The target is cytochrome b5 from Bacillota.

Target sequence: MSEKIFTKEELSKFNGKDGNPAYIAIKGIVYDISKVLVWKNGIHHDKTAGNDFTQEFPHKAEWLDRLPIVGRLQ

Starting antibody Fv, with heavy (HC) and light (LC) chains each numbered sequentially: VH: QVQLVQSGAEVKKPGASVKVSCKGSGYTFTDYYLHWVRQAPGQRLEWIGEINPKNGNTKYNQKFKGRVTLTVDISASTAYMELSSLRSEDTAVYYCAREGDDPYSLNFAIWGQGTLVTVSS VL: DVVMTQSPLSLPVTPGEPASISCRSSQSLEDFFGDNLLNWYLQKPGQSPQLLIYGASNRASGVPDRFSGSGSGTDFTLKISRVEAEDVGVYYCMQAYLEPQTFGQGTKVEIK

Co-folded model of the target and the binder:
Amino acid sequence: MSEKIFTKEELSKFNGKDGNPAYIAIKGIVYDISKVLVWKNGIHHDKTAGNDFTQEFPHKAEWLDRLPIVGRLQ
Amino acid sequence: QVQLVQSGAEVKKPGASVKVSCKGSGYTFTDYYLHWVRQAPGQRLEWIGEINPKNGNTKYNQKFKGRVTLTVDISASTAYMELSSLRSEDTAVYYCAREGDDPYSLNFAIWGQGTLVTVSS
Amino acid sequence: DVVMTQSPLSLPVTPGEPASISCRSSQSLEDFFGDNLLNWYLQKPGQSPQLLIYGASNRASGVPDRFSGSGSGTDFTLKISRVEAEDVGVYYCMQAYLEPQTFGQGTKVEIK
């Protein structure tokens, strides 16, 4: 199956607000964080879902191990 | 004082529905999510679902699969949990709980006194 | 669902002595920023649960400093430095990382 390729604009729509799913991108991979409870309403530590957090990622790969992958970021 | 007060014990037959109320006082009702948690006799606590009183948005534990409905009446500062198609396994104490002030830990800081729901034929 | 496993399940104690309760999760509870989303509750006999510890190590308002929480990732510990008679009841850990929130089996602390 082909995987979804997101533009930055498409990704930004998955911001966890108003019932929308919450997605983030890390190192070109888009993850669904909708069930991660601390991202309630799409916000955690003043960060908003729907964005690329590659630069902020603290290098703990285990955090990502259980998150659903929904595509790649262009 | 922040307080959650629940409706009284209920006895129901299998197949019926129950609606438990939870009245909040001593705080701004719409500023905090409310959760429902149950405890069957001798069993661990089990999360049922949450509601945001500000907008009525809900999330449910999939285990209850269309049998639970959470609602609020903002003017009465009261939340409701309705559980339908009751079975004997639904016999439990049902609690409402309010989140605490810490946005990063999602704890249940304030609890109602519990409502025993007994389902028996 | 994230599975939470407590040990021991029963903990008889002598007042004045320390107590320690272990909680393990089936996956890491550490979020993107390093917060550990693990809470501890005490349910005293005949009462509703009460929050003791949130975020693995933060005492809730009004909780005595004899209670402390520690741990990260998948392994967490609640310690009571000197058990008092009012500390009897069932202690539960709860993960608040992934929906649905899940609780451990409980550890019954009682005076021997």

All structures and binding outcomes here are computed, not measured.

What happens with LC p.Glu99Gln, where the glutamate rests against target Lys35 and shares a backbone hydrogen bond with it?

Prediction: Stability is essentially unchanged, so the starting design remains the reference, the best design so far. Glutamine keeps the backbone bond but loses the packing, suggesting that the negative charge is dispensable.

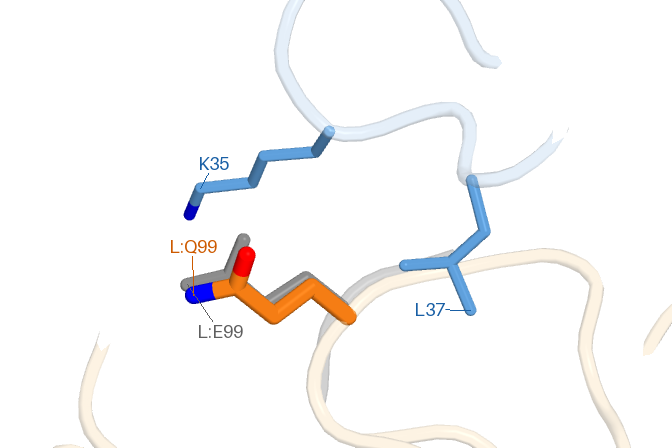
LC p.Glu99Gln beside target Lys35 and Leu37, with the old side chain gray, the new one orange and target residues blue. These views use one predicted model apiece and draw its polar contacts as dashes; the text follows the consensus of the predictions, so the two can differ.

LC Ser28, in CDR-L1, has no consistent contact with the target. What does p.Ser28Leu do?

Prediction: The candidate is about level with the reference. Leucine reaches target Glu62 and Trp63, and LC Glu30 also meets Trp63, but LC Asp31 loses target Val38. The gains and the loss may cancel.

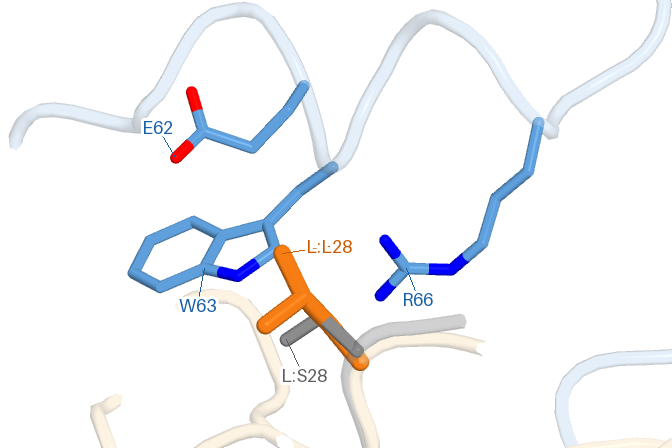
LC p.Ser28Leu with target Glu62, Trp63 and Arg66.

How does LC p.Leu98Pro fare, replacing a CDR-L3 leucine that lies against target Lys35 and Val36?

Prediction: It is expected to neither stabilize nor destabilize the complex. Proline makes no lasting contact, and the antibody sits differently on the target, so the tie says little about leucine's value in the original arrangement.

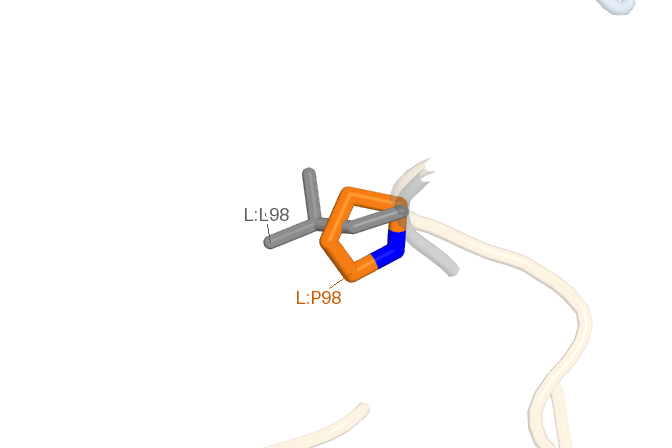
LC p.Leu98Pro, with the old binder overlaid on the new pose.

What about HC p.Leu34Met, at a CDR-H1 position that does not engage the target?

Prediction: Modelled stability holds steady. Methionine does not engage the target either, and one hydrophobic side chain probably just stands in for another.

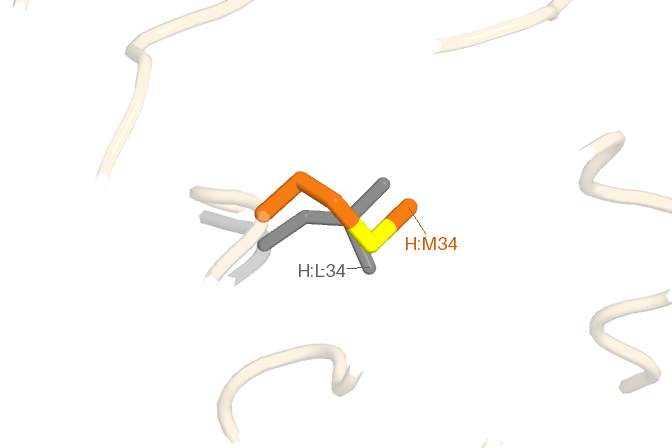
HC p.Leu34Met, with no target residue near enough to show.

LC Phe33 leans on target His44, His45 and Lys47. What follows from p.Phe33Leu?

Prediction: The complex comes out about as stable as before. Leucine touches the same residues, while neighboring LC Phe32 trades target Ile26 for Trp39. In this background, an aromatic ring seems optional at position 33.

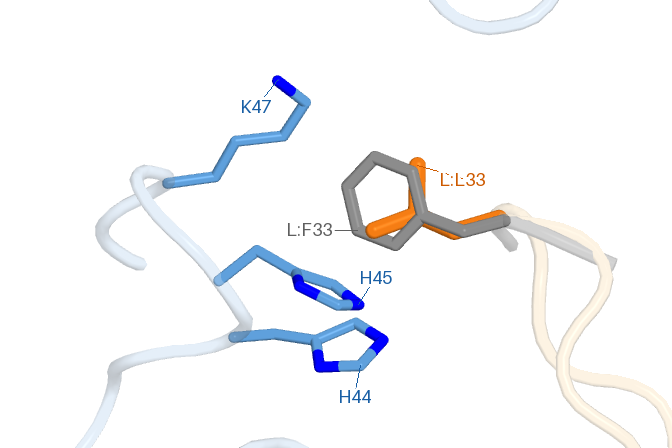
LC p.Phe33Leu with target His44, His45 and Lys47.

What if HC p.Tyr104Gly removes the CDR-H3 ring that sits against target His44 and His45?

Prediction: No real shift in stability is expected. Glycine gives up both histidines and only grazes target Val38, but HC Leu106 gains contact with target Lys40, which may compensate.

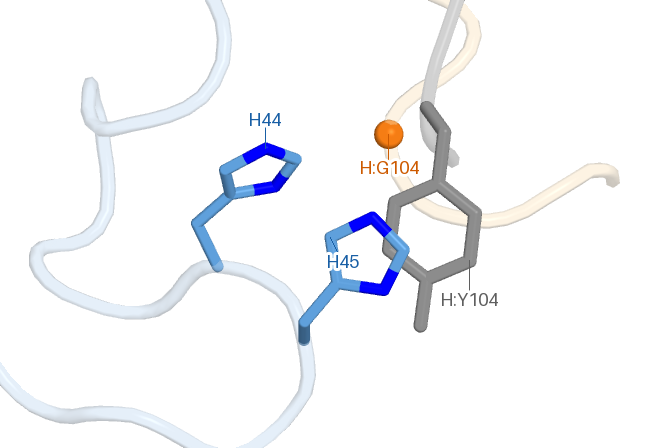
HC p.Tyr104Gly with target His44 and His45.

HC His35, in CDR-H1, only brushes target Lys40. How does the complex respond to p.His35Tyr?

Prediction: The change is predicted to stabilize the complex greatly, and this candidate becomes the reference. Tyrosine still only brushes Lys40, and both HC Leu106 and LC Asp31 lose contact with target Val38, so the contacts do not explain the gain. The larger ring might help support the antibody's own loops.

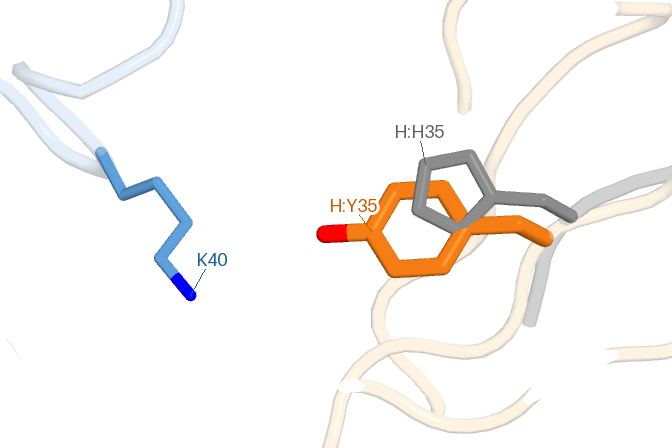
HC p.His35Tyr with target Lys40.

What does LC p.Phe33Lys do, putting a charge where phenylalanine meets target His44, His45 and Lys47?

Prediction: Strong destabilization is expected. The antibody cannot be placed reliably on the target, so the new contacts are unknown. A positive charge near target Lys47 is plausibly a poor substitute for a nonpolar surface.

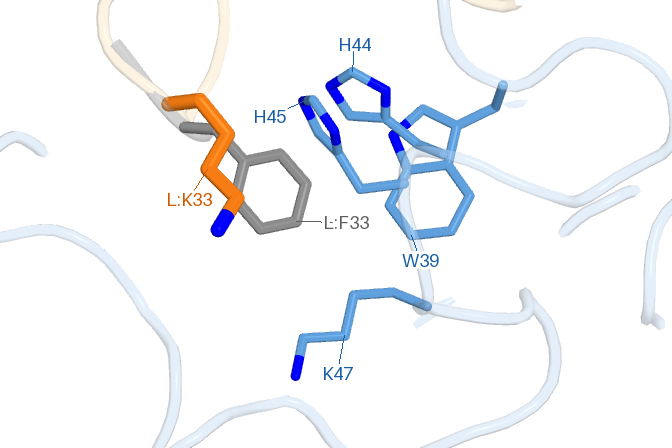
LC p.Phe33Lys with target Trp39, His44, His45 and Lys47.

With HC Tyr35 in place, HC Tyr104 rests on target His45. How does p.Tyr104Gly fare in this setting?

Prediction: This time it is predicted to destabilize the complex severely. Glycine holds no contact, and LC Glu99 loses target Leu37, although HC Leu106 regains target Val38. The same change was neutral earlier, so the current reference seems to depend more on a side chain here, or to tolerate a flexible loop less.

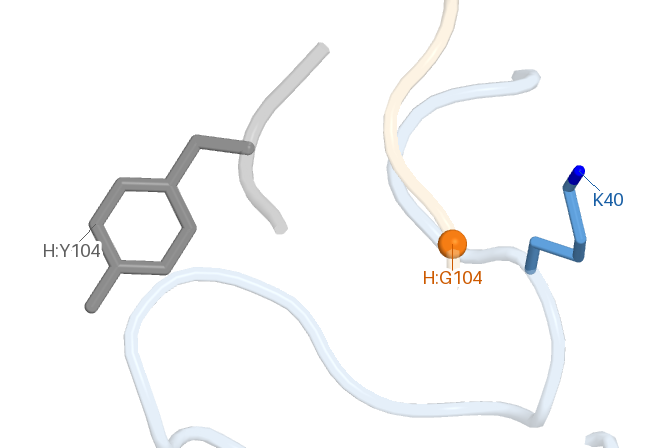
HC p.Tyr104Gly with target Lys40, the old binder overlaid on the new pose.

And LC p.Phe33Thr, which swaps the ring lying against target His44, His45 and Lys47 for a small polar group?

Prediction: The modelled complex is far less stable. Threonine touches both histidines and hydrogen-bonds to His44, but misses Lys47. LC Phe32 also loses target Ile26, and LC Glu99 loses target Leu37. Given that leucine was tolerated earlier, hydrophobic bulk appears to matter more here than a hydrogen bond.

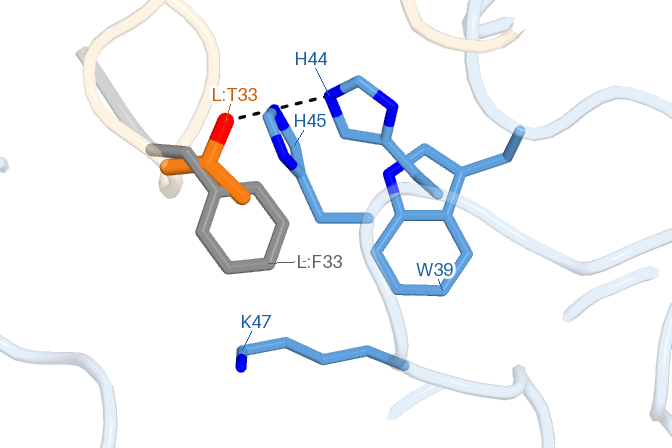
LC p.Phe33Thr with target Trp39, His44, His45 and Lys47.

In the reference, LC Leu98 nestles against target Val36. What comes of p.Leu98Tyr?

Prediction: It is predicted to destabilize the complex sharply. Tyrosine leaves Val36 for target Arg66, where it packs and forms a hydrogen bond. That pairing may be worth less than the compact nonpolar contact it replaces.

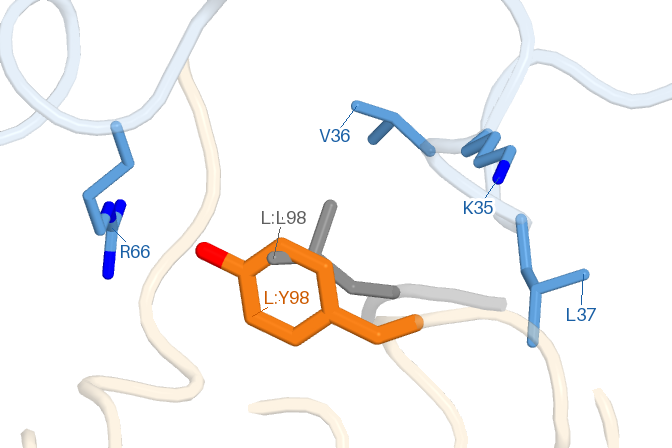
LC p.Leu98Tyr with target Lys35, Val36, Leu37 and Arg66.

LC Glu99 touches target Lys35 and Leu37 and bonds to the Lys35 backbone. What is the effect of p.Glu99Tyr?

Prediction: Computed stability falls a long way. Yet tyrosine keeps those interactions, and others appear, including a hydrogen bond from HC Tyr104 to the backbone of target His45. LC Phe33 does lose target Lys47, but the contacts offer no clear explanation for so large a drop.

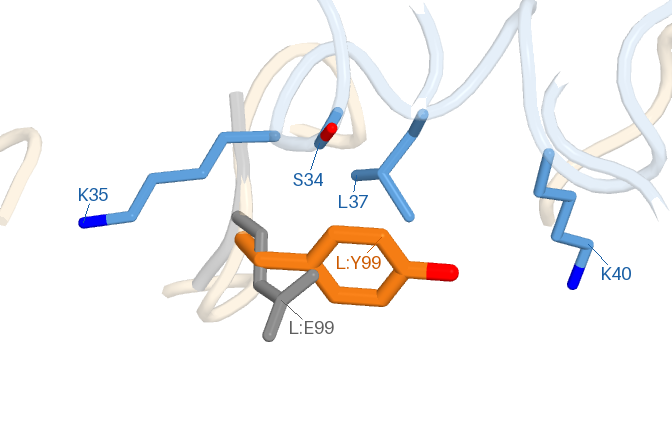
LC p.Glu99Tyr with target Ser34, Lys35, Leu37 and Lys40.

What about LC p.Tyr97Met, where tyrosine touches target Val36 and hydrogen-bonds to target Trp63 and the Leu37 backbone?

Prediction: This change is predicted to destabilize the complex. Methionine preserves the Val36 contact and the backbone bond, but lies against Trp63 without bonding to it. Losing that polar link, or the rigid ring, is the likely cost.

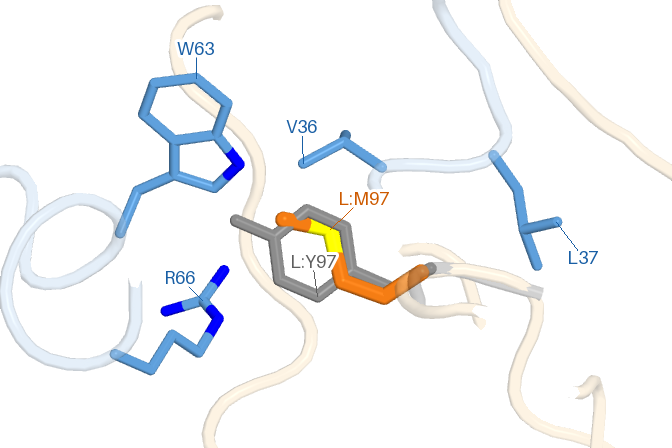
LC p.Tyr97Met with target Val36, Leu37, Trp63 and Arg66.

How does LC p.Leu98Asp fare, placing an acid where leucine meets target Val36?

Prediction: A large loss of stability is expected, and no dependable binding arrangement emerges. A carboxylate is costly to strip of water, and a nonpolar valine probably offers it little in return.

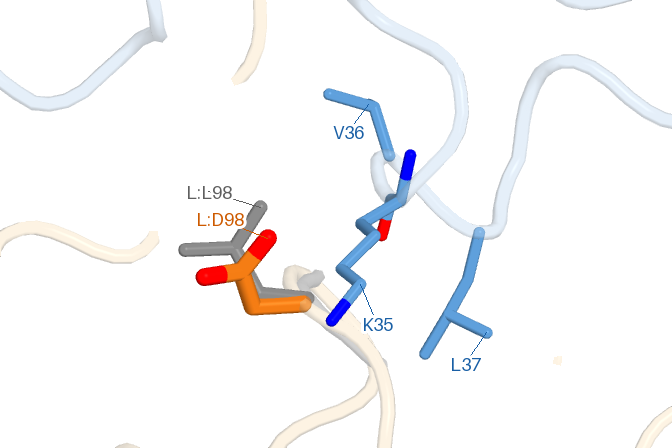
LC p.Leu98Asp overlaid on the earlier design's pose, with target Lys35, Val36 and Leu37.

LC Asp31 hydrogen-bonds to target His44 and, through backbone, to target Trp63. What does p.Asp31Asn do?

Prediction: Despite the similar shape, it is predicted to destabilize the complex heavily. The antibody's placement becomes too uncertain to read contacts from. The histidine may need a charged acceptor, which a neutral amide cannot supply.

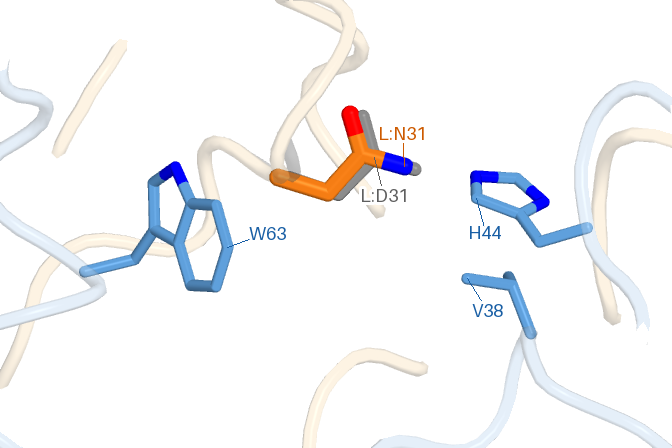
LC p.Asp31Asn with target Val38, His44 and Trp63.

What happens with HC p.Pro103Asn, at a CDR-H3 proline in only glancing contact with target His44?

Prediction: The candidate forms a much less stable complex in the model. Asparagine is just as peripheral, while LC Glu99 loses target Leu37. Proline restricts the backbone, so its value may lie in shaping the loop.

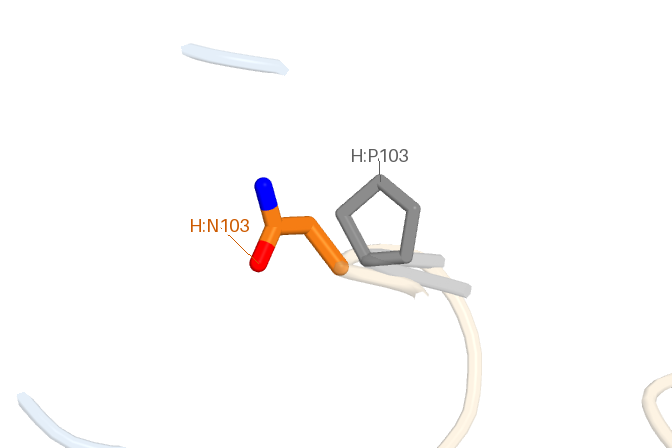
HC p.Pro103Asn, with no target residue close enough to draw.

HC Tyr104 lies against target His45. What follows from p.Tyr104Asp?

Prediction: Aspartate is predicted to stabilize the complex, and it joins HC Tyr35 in the reference. It contacts target His44 and His45, hydrogen-bonding to both the side chain and backbone of His45. HC Ser105 gains a backbone hydrogen bond to target Lys40, while LC Glu30 loses one to target Trp63. A short, charged acceptor seems to suit these histidines better than a ring does.

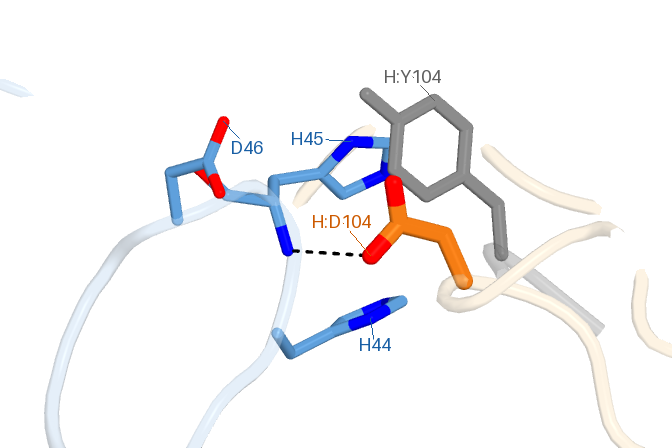
HC p.Tyr104Asp with target His44, His45 and Asp46.

LC Phe32 sits among target Ile26, Phe53, Glu56, Phe57, Pro58 and Trp63. How does p.Phe32Leu fare?

Prediction: The change is expected to stabilize the complex and is carried forward. Leucine touches just target Phe57 and Lys60, while LC Phe33 now reaches Phe57 too. The smaller side chain may let the loop settle more comfortably, though the contacts alone do not establish why.

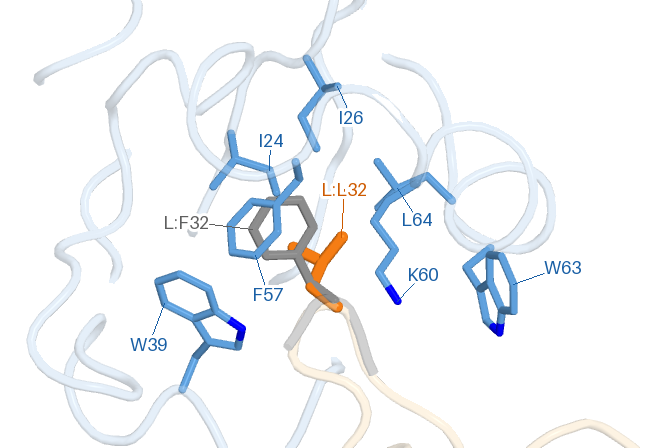
LC p.Phe32Leu with target Ile24, Ile26, Trp39, Phe57, Lys60, Trp63 and Leu64.

The best design overall combines HC p.His35Tyr, HC p.Tyr104Asp and LC p.Phe32Leu. It is predicted to form a far more stable complex than the starting antibody, with a confidently modelled interface.

Final sequence: VH: QVQLVQSGAEVKKPGASVKVSCKGSGYTFTDYYLYWVRQAPGQRLEWIGEINPKNGNTKYNQKFKGRVTLTVDISASTAYMELSSLRSEDTAVYYCAREGDDPDSLNFAIWGQGTLVTVSS VL: DVVMTQSPLSLPVTPGEPASISCRSSQSLEDLFGDNLLNWYLQKPGQSPQLLIYGASNRASGVPDRFSGSGSGTDFTLKISRVEAEDVGVYYCMQAYLEPQTFGQGTKVEIK

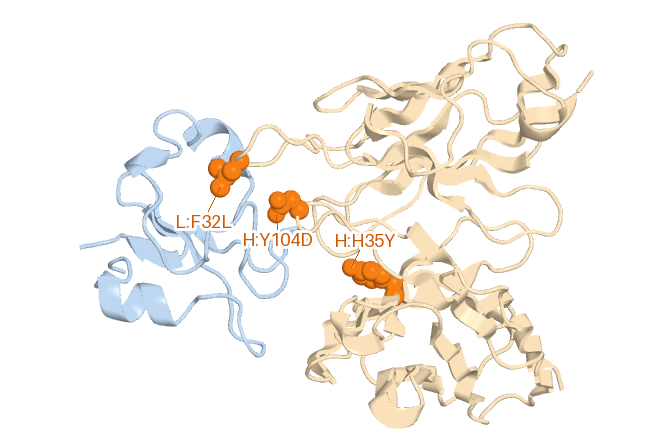
The whole final complex, with the target pale blue, the binder pale orange and the changed side chains as orange spheres.

So what does this target want? Around its His44 and His45, the predictions favor short acidic side chains: HC Asp104, LC Asp31 and the untested LC Asp35 all form hydrogen bonds there. Alongside them, they favor a sizeable hydrophobic residue at LC 33 and leucine at LC 32, against target Phe57 and Lys60.

Along target Lys35 to Leu37, the favored CDR-L3 combines backbone hydrogen bonds with close packing, using LC Tyr97, Leu98 and Glu99. HC Leu106 also covers target Leu37, and HC Glu99 forms a salt bridge with target Lys40, though neither was varied. Tyrosine at HC 35 and proline at HC 103 are strongly preferred despite scarcely reaching the target.

The predictions argue against lysine or threonine at LC 33, asparagine at LC 31, methionine at LC 97, aspartate or tyrosine at LC 98, and tyrosine at LC 99. Glycine at HC 104 is also disfavored once HC Tyr35 is present, so a change that looks harmless in one design needs checking again in the next.